The target is a TauD/TfdA-like domain-containing protein from Rhodotorula.

Target sequence: MATQTETLPSAVGSLSLSGSLSPLKSTGALEQYKPVELTPVIGTQFRGVQLGDLLDAPNADDLLKELAITIHRRNVVFFKEQKAQLTNDQLKRLATKLGQLTASAAGTEWGGLHIHPTEKHRDDNEISPITAQAFGAGRKRSRQTGSLLASRGWHTESSSSITFEPVPSDIAILNVWEIPENGGDTLWASAYEAYDRLTPALAKFLEGLTALHDGNHFHKVAELQKKPLYDGVRGHPLNDGANLQAVHPLITVNPVTGWKGLFVNQVFTKRIVELSEDESDHLLKYLFTLVRENHDLQVRFKWEKNDVALWSNTSSYHNVTLDYTGYNRTGHRAVSLGSKPFFTSEGKSRREDLGLGAWIE

Starting minibinder, 74 residues: GGELKQKYIDLAIDYLRENGLEYLIEFAARQGLYNIMFDVLMDEYPDGNYTDEEAKELIKKQVKIVKEIYEDMQ

Computed backbone of the complex, before any changes:
């Protein structure tokens, strides 16, 4: 099945829910671990809590349900001071349990763990190795051509966001254990708050639109690797075939929170289907600007050994920094697949749902 | 290992400079493409038995692909 997504341009027409939106409610199950909200909008951090212990606890289902809710509400959650790396088994079990909770909230069956078209661990297709190469100690970098603007690095990470898939990523989990003393920070940005920065008229207009997401540059990455593109289903049955394209709503609703979010990104989003080329180009540039230039919807995270980040790919953007030399940065990532992205008028903005008021005033 | 990787990276950067393609340096780093290019060299010459000319020919081919990826993402 080569092209599934071009038959359903309407967000409402793609719903597989059991009739209505039913967001999950926080139970407070993680309050005992005293999480810290890193910013008013985005990012929650735990210290000293071992993820392996949460997975193996007698009440693991309750703890992981609250973790899923926290991830989707706060976009990204961090666990610092892990005593050891997570094993690949632990990483996959965690991604599986969290993804199953998202599927339950969406009223669908869980989509599986993603197998990336070009980036997979040699011994396990469901694990992506993340290794950043140091530029080499003491080597002078050229600054005479190309962009010097770090903000142009705001992409959904090409290996984890995967909006070119009919069923894109839900939760990504990254464990990093080899890191430089300084540098290599990661930034995340809130898709919910980006939506809330739209005026009501523009938001209403965007809610009727869809965008084409294209990942076919991975064919060239496969050529560069001298290894074929992954041949087979990439987790979810709909994520199949060599034509890496999907059409998704511009505005989506997260089934766990019920919140509306902006669903476009600089890496994969090629055009808005319903608009002319010129209209699409101008509008997409503005939408990307909302993500990369609004510092108060972003969080910057400094990695320490064995840290784990868990984030909602449908509600988040992220950007890496390349500001270190002489050291490797190494980790493993697992990605849970969600459901087909959808829009429903039952969704709310995050600020509306929380009673925070509109930004305009 | 590390010396061969650094030599290959240095050759790649020299090639980019010589051909007016320095704008690809930051892009390739962000996309992890230098690691991929080096891995291919090691797969083709696992004992490190390559001449500078062999490395330069592979670099030329790989840089062409990197440039195409860059253009596709603009």
């Amino acid at each position: 099945m080569a092209t599934q997504t071009e038959t359903l341009p309407s967000a409402v027409g793609s719903l597989s829910l059991s009739g209505s939106l039913s967001p999950l409610k926080s139970t407070g199950a993680l309050e005992q671990y005293k999480p810290v909200e890193l910013t008013p909008v985005i990012g929650t951090q735990f210290r000293g809590v071992q993820l392996g212990d949460l997975l193996d606890a007698p009440n693991a289902d309750d703890l992981l349900k609250e973790l899923a809710i926290t991830i989707h509400r706060r976009n990204v959650v961090f666990f610092k001071e892990q005593k050891a790396q997570l094993t690949n088994d632990q990483l996959k079990r965690l991604a599986t349990k969290l993804g199953q909770l998202t599927a339950s909230a969406a009223g669908t069956e869980w989509g599986g763990l993603h197998i990336h078209p070009t980036e997979k661990h040699r011994d396990d297709n469901e694990i992506s190795p993340i290794t950043a190469q140091a530029f080499g100690a003491g080597r002078k970098r050229s600054r005479q051509t190309g962009s010097l603007l770090a903000s142009r690095g705001w992409h959904t990470e090409s290996s984890s966001s995967i909006t070119f898939e009919p069923v894109p990523s839900d939760i990504a989990i990254l464990n990093v254990w080899e890191i430089p003393e300084n540098g290599g920070d990661t930034l995340w940005a809130s898709a919910y708050e980006a939506y809330d920065r739209l005026t009501p008229a523009l938001a209403k207009f965007l809610e009727g639109l869809t965008a084409l997401h294209d990942g076919n540059h991975f064919h060239k990455v496969a050529e560069l690797q001298k290894k074929p593109l992954y041949d087979g289903v990439r987790g979810h049955p709909l994520n199949d075939g060599a034509n890496l394209q999907a059409v998704h709503p511009l505005i989506t609703v997260n089934p766990v929170t019920g919140w509306k979010g902006l669903f476009v990104n600089q890496v994969f989003t090629k055009r808005i289907v319903e608009l002319s080329e010129d209209e699409s180009d101008h509008l997409l540039k503005y939408l990307f600007t909302l993500v990369r230039e609004n510092h108060d919807l972003q969080v910057r995270f400094k990695w320490e050994k064995n840290d784990v980040a868990l984030w909602s790919n449908t509600s988040s953007y992220h950007n890496v920094t390349l500001d270190y030399t002489g050291y490797n940065r190494t980790g493993h990532r697992a990605v849970s697949l969600g459901s087909k992205p959808f829009f429903t008028s039952e969704g709310k903005s995050r600020r509306e749902d929380l009673g925070l008021g509109a930004w305009i005033e | 290992g590390g010396e061969l990787k650094q030599k290959y990276i240095d050759l790649a950067i020299d090639y980019l400079r010589e051909n007016g393609l320095e704008y690809l340096i930051e892009f390739a780093a962000r996309q992890g493409l230098y690691n991929i290019m080096f891995d291919v060299l090691m797969d083709e010459y696992p004992d490190g038995n390559y001449t500078d000319e062999e490395a330069k020919e592979l670099i030329k081919k790989q840089v062409k692909i990197v440039k195409e990826i860059y253009e596709d993402m603009q």

All structures and effects described here were computed, by predicting each complex and evaluating its interface, and none was measured.

The first variant combined R17T and I65R and was predicted to impair binding relative to the starting design, which served as the reference. Binder R17, in helix 1, had only grazed target K140 and S142, whereas I65, in helix 4, had rested against target K220, E223 and L224. The variant could not be placed reliably on the target. Trading a hydrophobic contact for a positive charge beside K220 was a plausible cause, although the mutations were not separated.

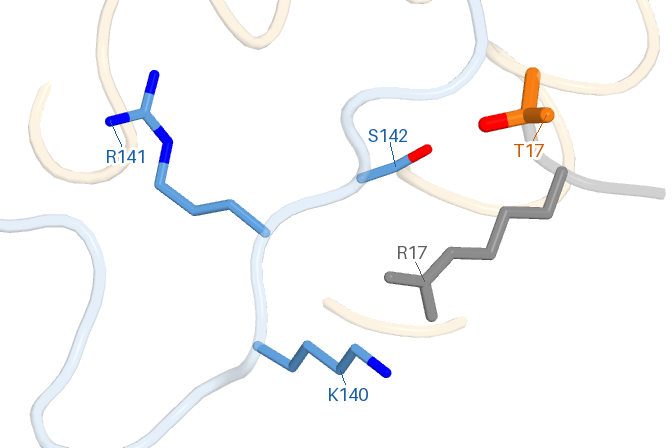
R17T near target K140, R141 and S142, overlaid on the earlier pose, with the old side chain gray, the new one orange and target residues blue. In every panel, a dashed line is a polar contact in that particular model; the text follows the consensus of the predictions, so the two can differ.

V66M, made alone, was predicted to be damaging. The valine in binder helix 4 had touched target L224, and with methionine no dependable binding mode emerged. Both side chains are hydrophobic, which suggested that the short, branched shape of valine mattered here.

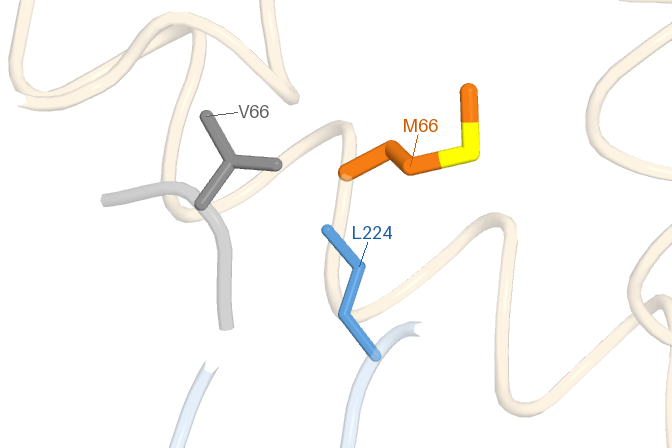
V66M beside target L224, overlaid on the earlier pose.

With I25H and I65K, predicted binding was weaker. Binder I25, in helix 2, had made no consistent contact, while I65 had lain against target K220, E223 and L224. The variant's placement was uncertain. Both variants with a positive residue at 65 had now lost ground, pointing to a preference for a nonpolar side chain, though each carried a second mutation.

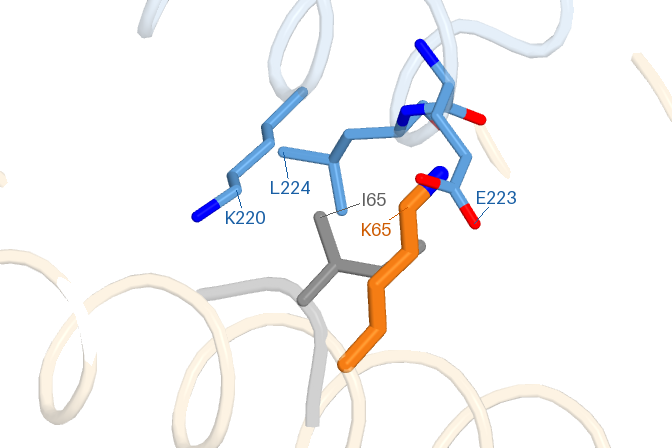
I65K with target K220, E223 and L224, overlaid on the earlier pose.

The pair I36A and Q62V was predicted to be harmful. Binder I36, in helix 3, had covered target L224 and Q225, and Q62, in helix 4, had touched L224 and hydrogen-bonded to its backbone. No trustworthy complex was obtained. Alanine offers less nonpolar surface and a valine side chain cannot hydrogen-bond, so either mutation could have loosened the hold on L224.

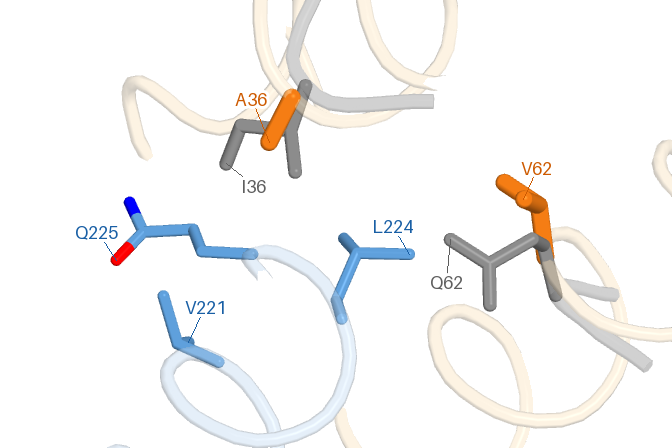
I36A and Q62V with target V221, L224 and Q225.

K5M and Q6E, both in helix 1, were predicted to impair binding. Binder K5 had leaned on target Q133, and Q6 had only brushed G136 and R139. The variant had no well-defined position on the target, and these modest contacts did little to explain why.

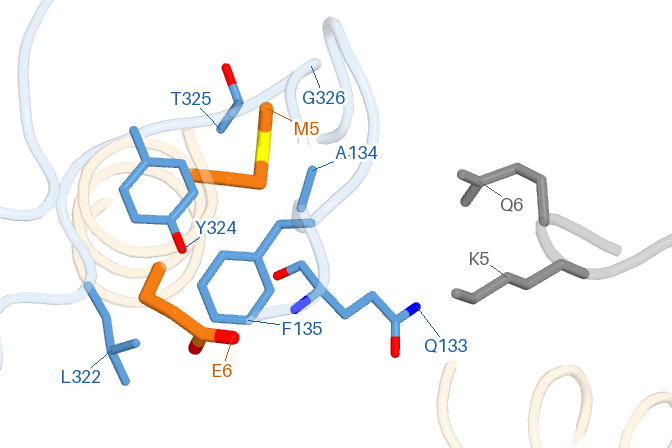
K5M and Q6E near target Q133, A134, F135 and L322, overlaid on the earlier pose.

Introducing Y23R and A29D into helix 2 weakened predicted binding. Binder Y23 had contacted target T145, and A29 had sat against F135 and L322. The model gave no reliable arrangement for the variant. A carboxylate between those hydrophobic side chains would probably be costly to bury, but the loss of the tyrosine may also have contributed.

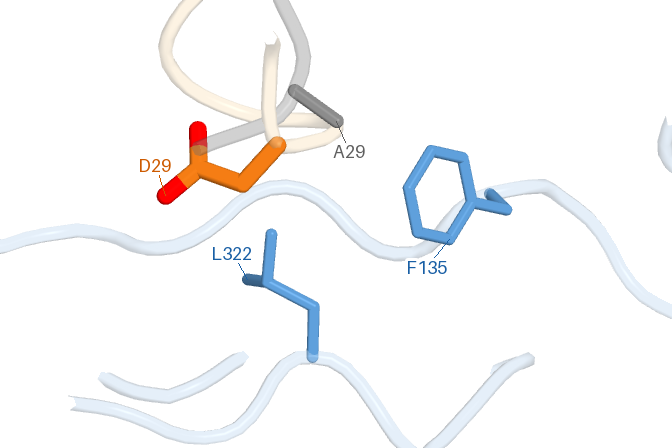
A29D with target F135 and L322, overlaid on the earlier pose.

E22D with V40F was predicted to be advantageous, and this variant became the reference. In binder helix 2, E22 had rested on target T145, while the shorter D22 only skimmed Q144 and T145. In helix 3, V40 had contacted Q225 and K226, and F40 kept only K226. Elsewhere, binder M37 came to lie against L224, and Q62 lost its hydrogen bond to that residue's backbone. The added nonpolar contact may have helped, but neither mutation could be credited individually.

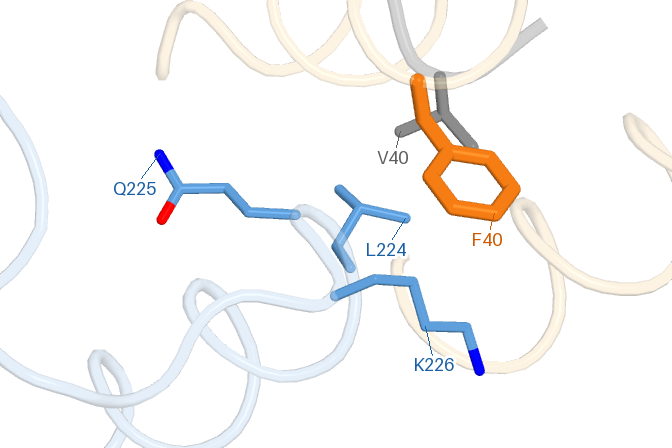
V40F with target L224, Q225 and K226.

The next variant, D22Q with E26H, was predicted to be damaging. Binder Q22 settled against target Q144, which D22 had only skimmed. E26 had been at the fringe of F135, T145, S147 and L322, whereas H26 lay against F135, and binder I9 gained a contact with A134. Closer contact therefore did not account for the outcome. Both mutations removed negative charge near a target loop rich in arginine and lysine, which may have outweighed it.

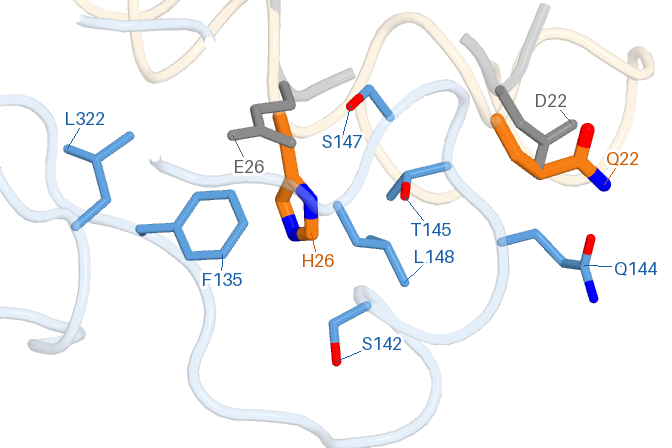
D22Q and E26H with target F135, Q144, T145, S147 and L322.

L33G alone was predicted to be severely harmful. The leucine in binder helix 3 had met target L224, and without it the model found no convincing complex. Glycine removes the hydrophobic side chain and also tends to destabilize helices, so both the contact and the helix presenting it may have suffered.

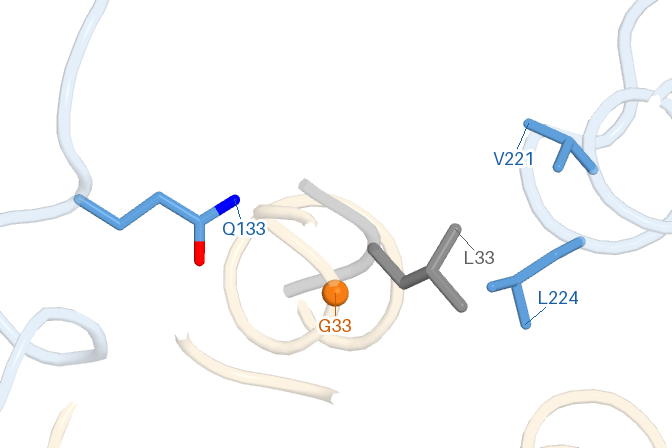
L33G with target Q133, V221 and L224.

Predicted binding was much weaker with N35V and E68W. Binder N35, in helix 3, had contacted target Q133 in the reference. E68, in helix 4, had lain along K220, though close to the like-charged E223. The variant's docking was unresolved. Any relief of that repulsion was apparently outweighed, perhaps because valine suited the polar Q133 poorly or because a bulky, uncharged tryptophan suited K220 poorly.

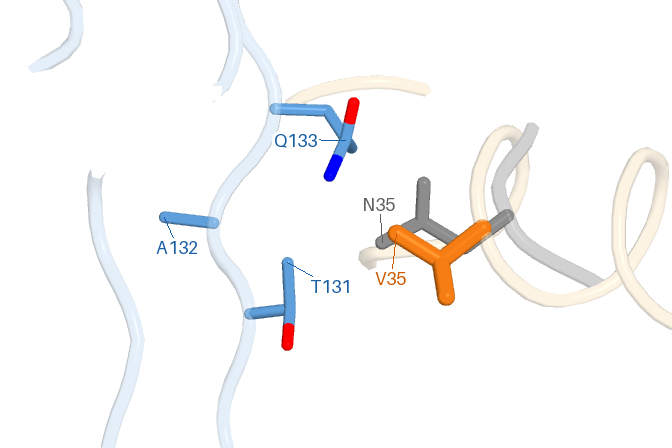
N35V with target T131, A132 and Q133.

I25K and E26N, neighbors in helix 2, were predicted to impair binding greatly. Binder I25 had lightly touched target F135 and Q144, and E26 had been similarly peripheral. No reliable pose remained, a large effect for such faint contacts. As with D22Q and E26H, the helix became less negative, here also gaining a lysine, so repulsion from the basic target loop was a reasonable inference.

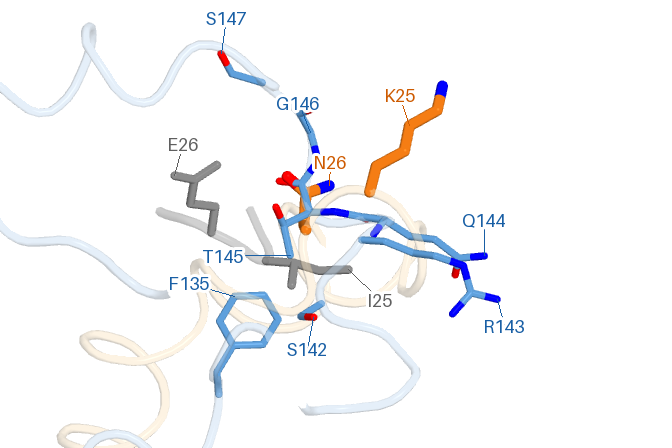
I25K and E26N near target F135 and the S142 to S147 stretch, overlaid on the earlier pose.

The single mutation R17E was predicted to improve binding and was carried into the new reference. In the preceding reference, binder R17 had pressed against target R141, bringing like charges together. E17 made only glancing contact with K140 and S142, so the gain probably came from relieving repulsion. The earlier R17T had also removed this charge, but in another background and alongside I65R, which could have masked a benefit.

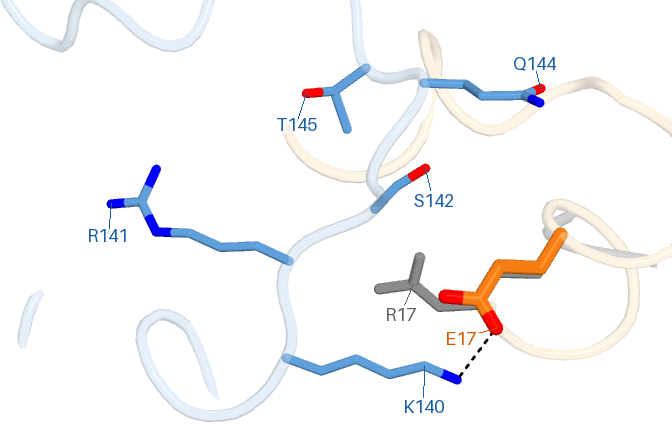
R17E with target K140, R141, S142, Q144 and T145.

M37L and V66L together gave weaker predicted binding. Binder L37 still contacted target L224, as methionine had, but L66 no longer engaged it consistently. The contacts of binder L33 with L224 and I13 with F135 also disappeared. Taken with V66M, this suggested that larger side chains at 66 disturb the fit around L224, although M37L may have shared the blame.

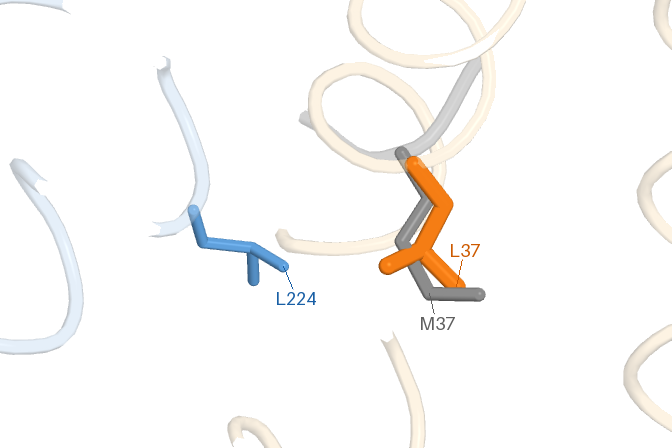
M37L beside target L224.

Q6R with E17Y was predicted to be tolerated, with no clear gain, and was not kept. Binder Q6 had grazed target A134 and F135, while R6 reached Y327, as did I9. Y17 lay against R141 and R143, replacing the faint contacts of E17. An uncharged residue thus seemed acceptable at 17, consistent with the main need being to avoid positive charge there.

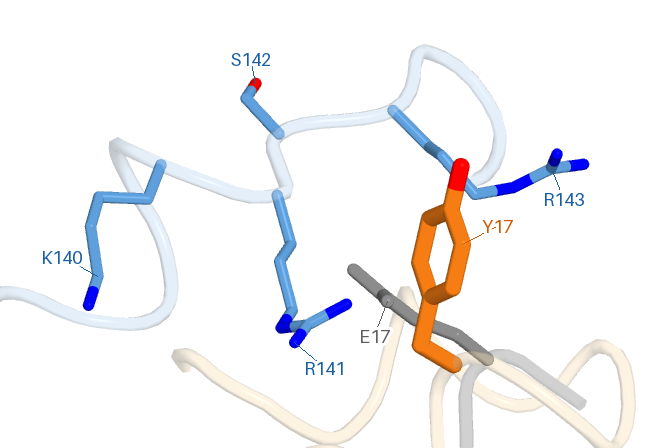
E17Y with target K140, R141, S142 and R143.

A12V with F40V was predicted to improve binding substantially, and the variant became the reference. Binder position 12, in helix 1, had no persistent target contact as either alanine or valine, so any effect was presumably indirect, perhaps through the binder's own packing. Restoring V40 recovered the contact with target Q225 while retaining K226. The smaller residue may have fitted better, but the two contributions were not isolated, and V40F had itself been part of an earlier gain.

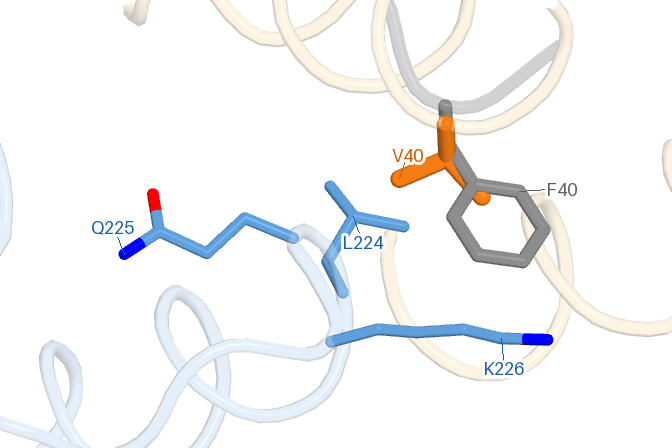
F40V with target L224, Q225 and K226.

Q6E with Y34F was predicted to be harmless but no better, so the reference stood. Binder Q6 had contacted target A134, whereas E6 contacted Y327. In helix 3, Y34 had rested on F135, and F34 made no lasting contact. Position 6 again appeared permissive, hinting that K5M mattered more in the earlier pairing with Q6E, although the background differed.

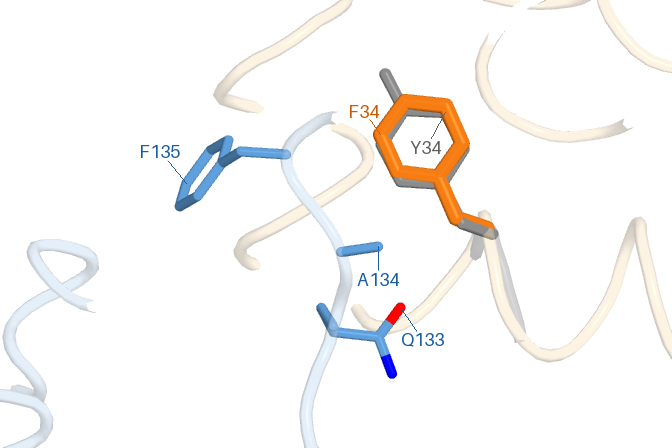
Y34F with target Q133, A134 and F135.

The best design overall carried A12V, R17E and E22D, with position 40 back at valine. Its interface was modelled with confidence, and its predicted binding was much stronger than that of the starting design.

Final sequence: GGELKQKYIDLVIDYLEENGLDYLIEFAARQGLYNIMFDVLMDEYPDGNYTDEEAKELIKKQVKIVKEIYEDMQ

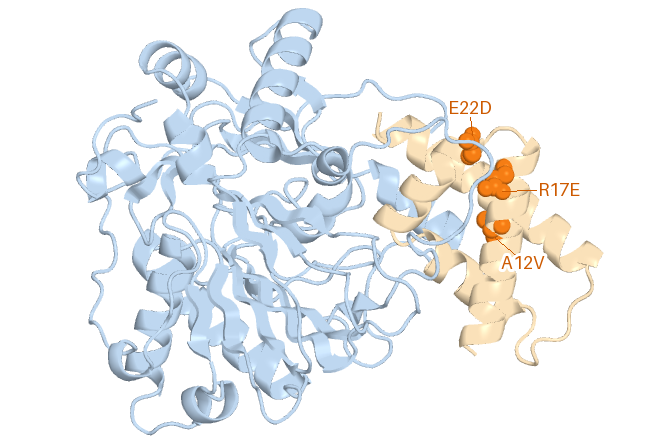
The whole final complex, with the target pale blue, the binder pale orange and side chains that differ from the start as orange spheres.

The predictions favored, above all, a closely fitted, largely hydrophobic surface around target L224, supplied by binder L33, I36, M37, Q62, I65 and V66. Single mutations supported leucine at 33 and valine at 66, while the evidence for isoleucine at 36 and 65 came from pairs. V40 extended this surface to target Q225 and K226, and I69 to H217, K220 and V221. A second nonpolar patch placed binder I25, A29 and Y34 against target F135, with R30 nearby contacting L322 and hydrogen-bonding to the V320 backbone.

Around these patches, the predictions favored acidic binder residues facing the target's basic ones. In the final model, D10 and D14 formed salt bridges with target R139, E26 with R141, E44 with K226 and D72 with K220, though only E26 among them was mutated. Binder D22 hydrogen-bonded to target T145, and position 17 did well with an acidic or, apparently, an aromatic side chain. The features to avoid were positive charge at 17, glycine at 33 and larger residues at 66 and, less certainly, charge at 25, 29 or 65, loss of the acid at 26, and hydrophobic replacements at 35 and 68.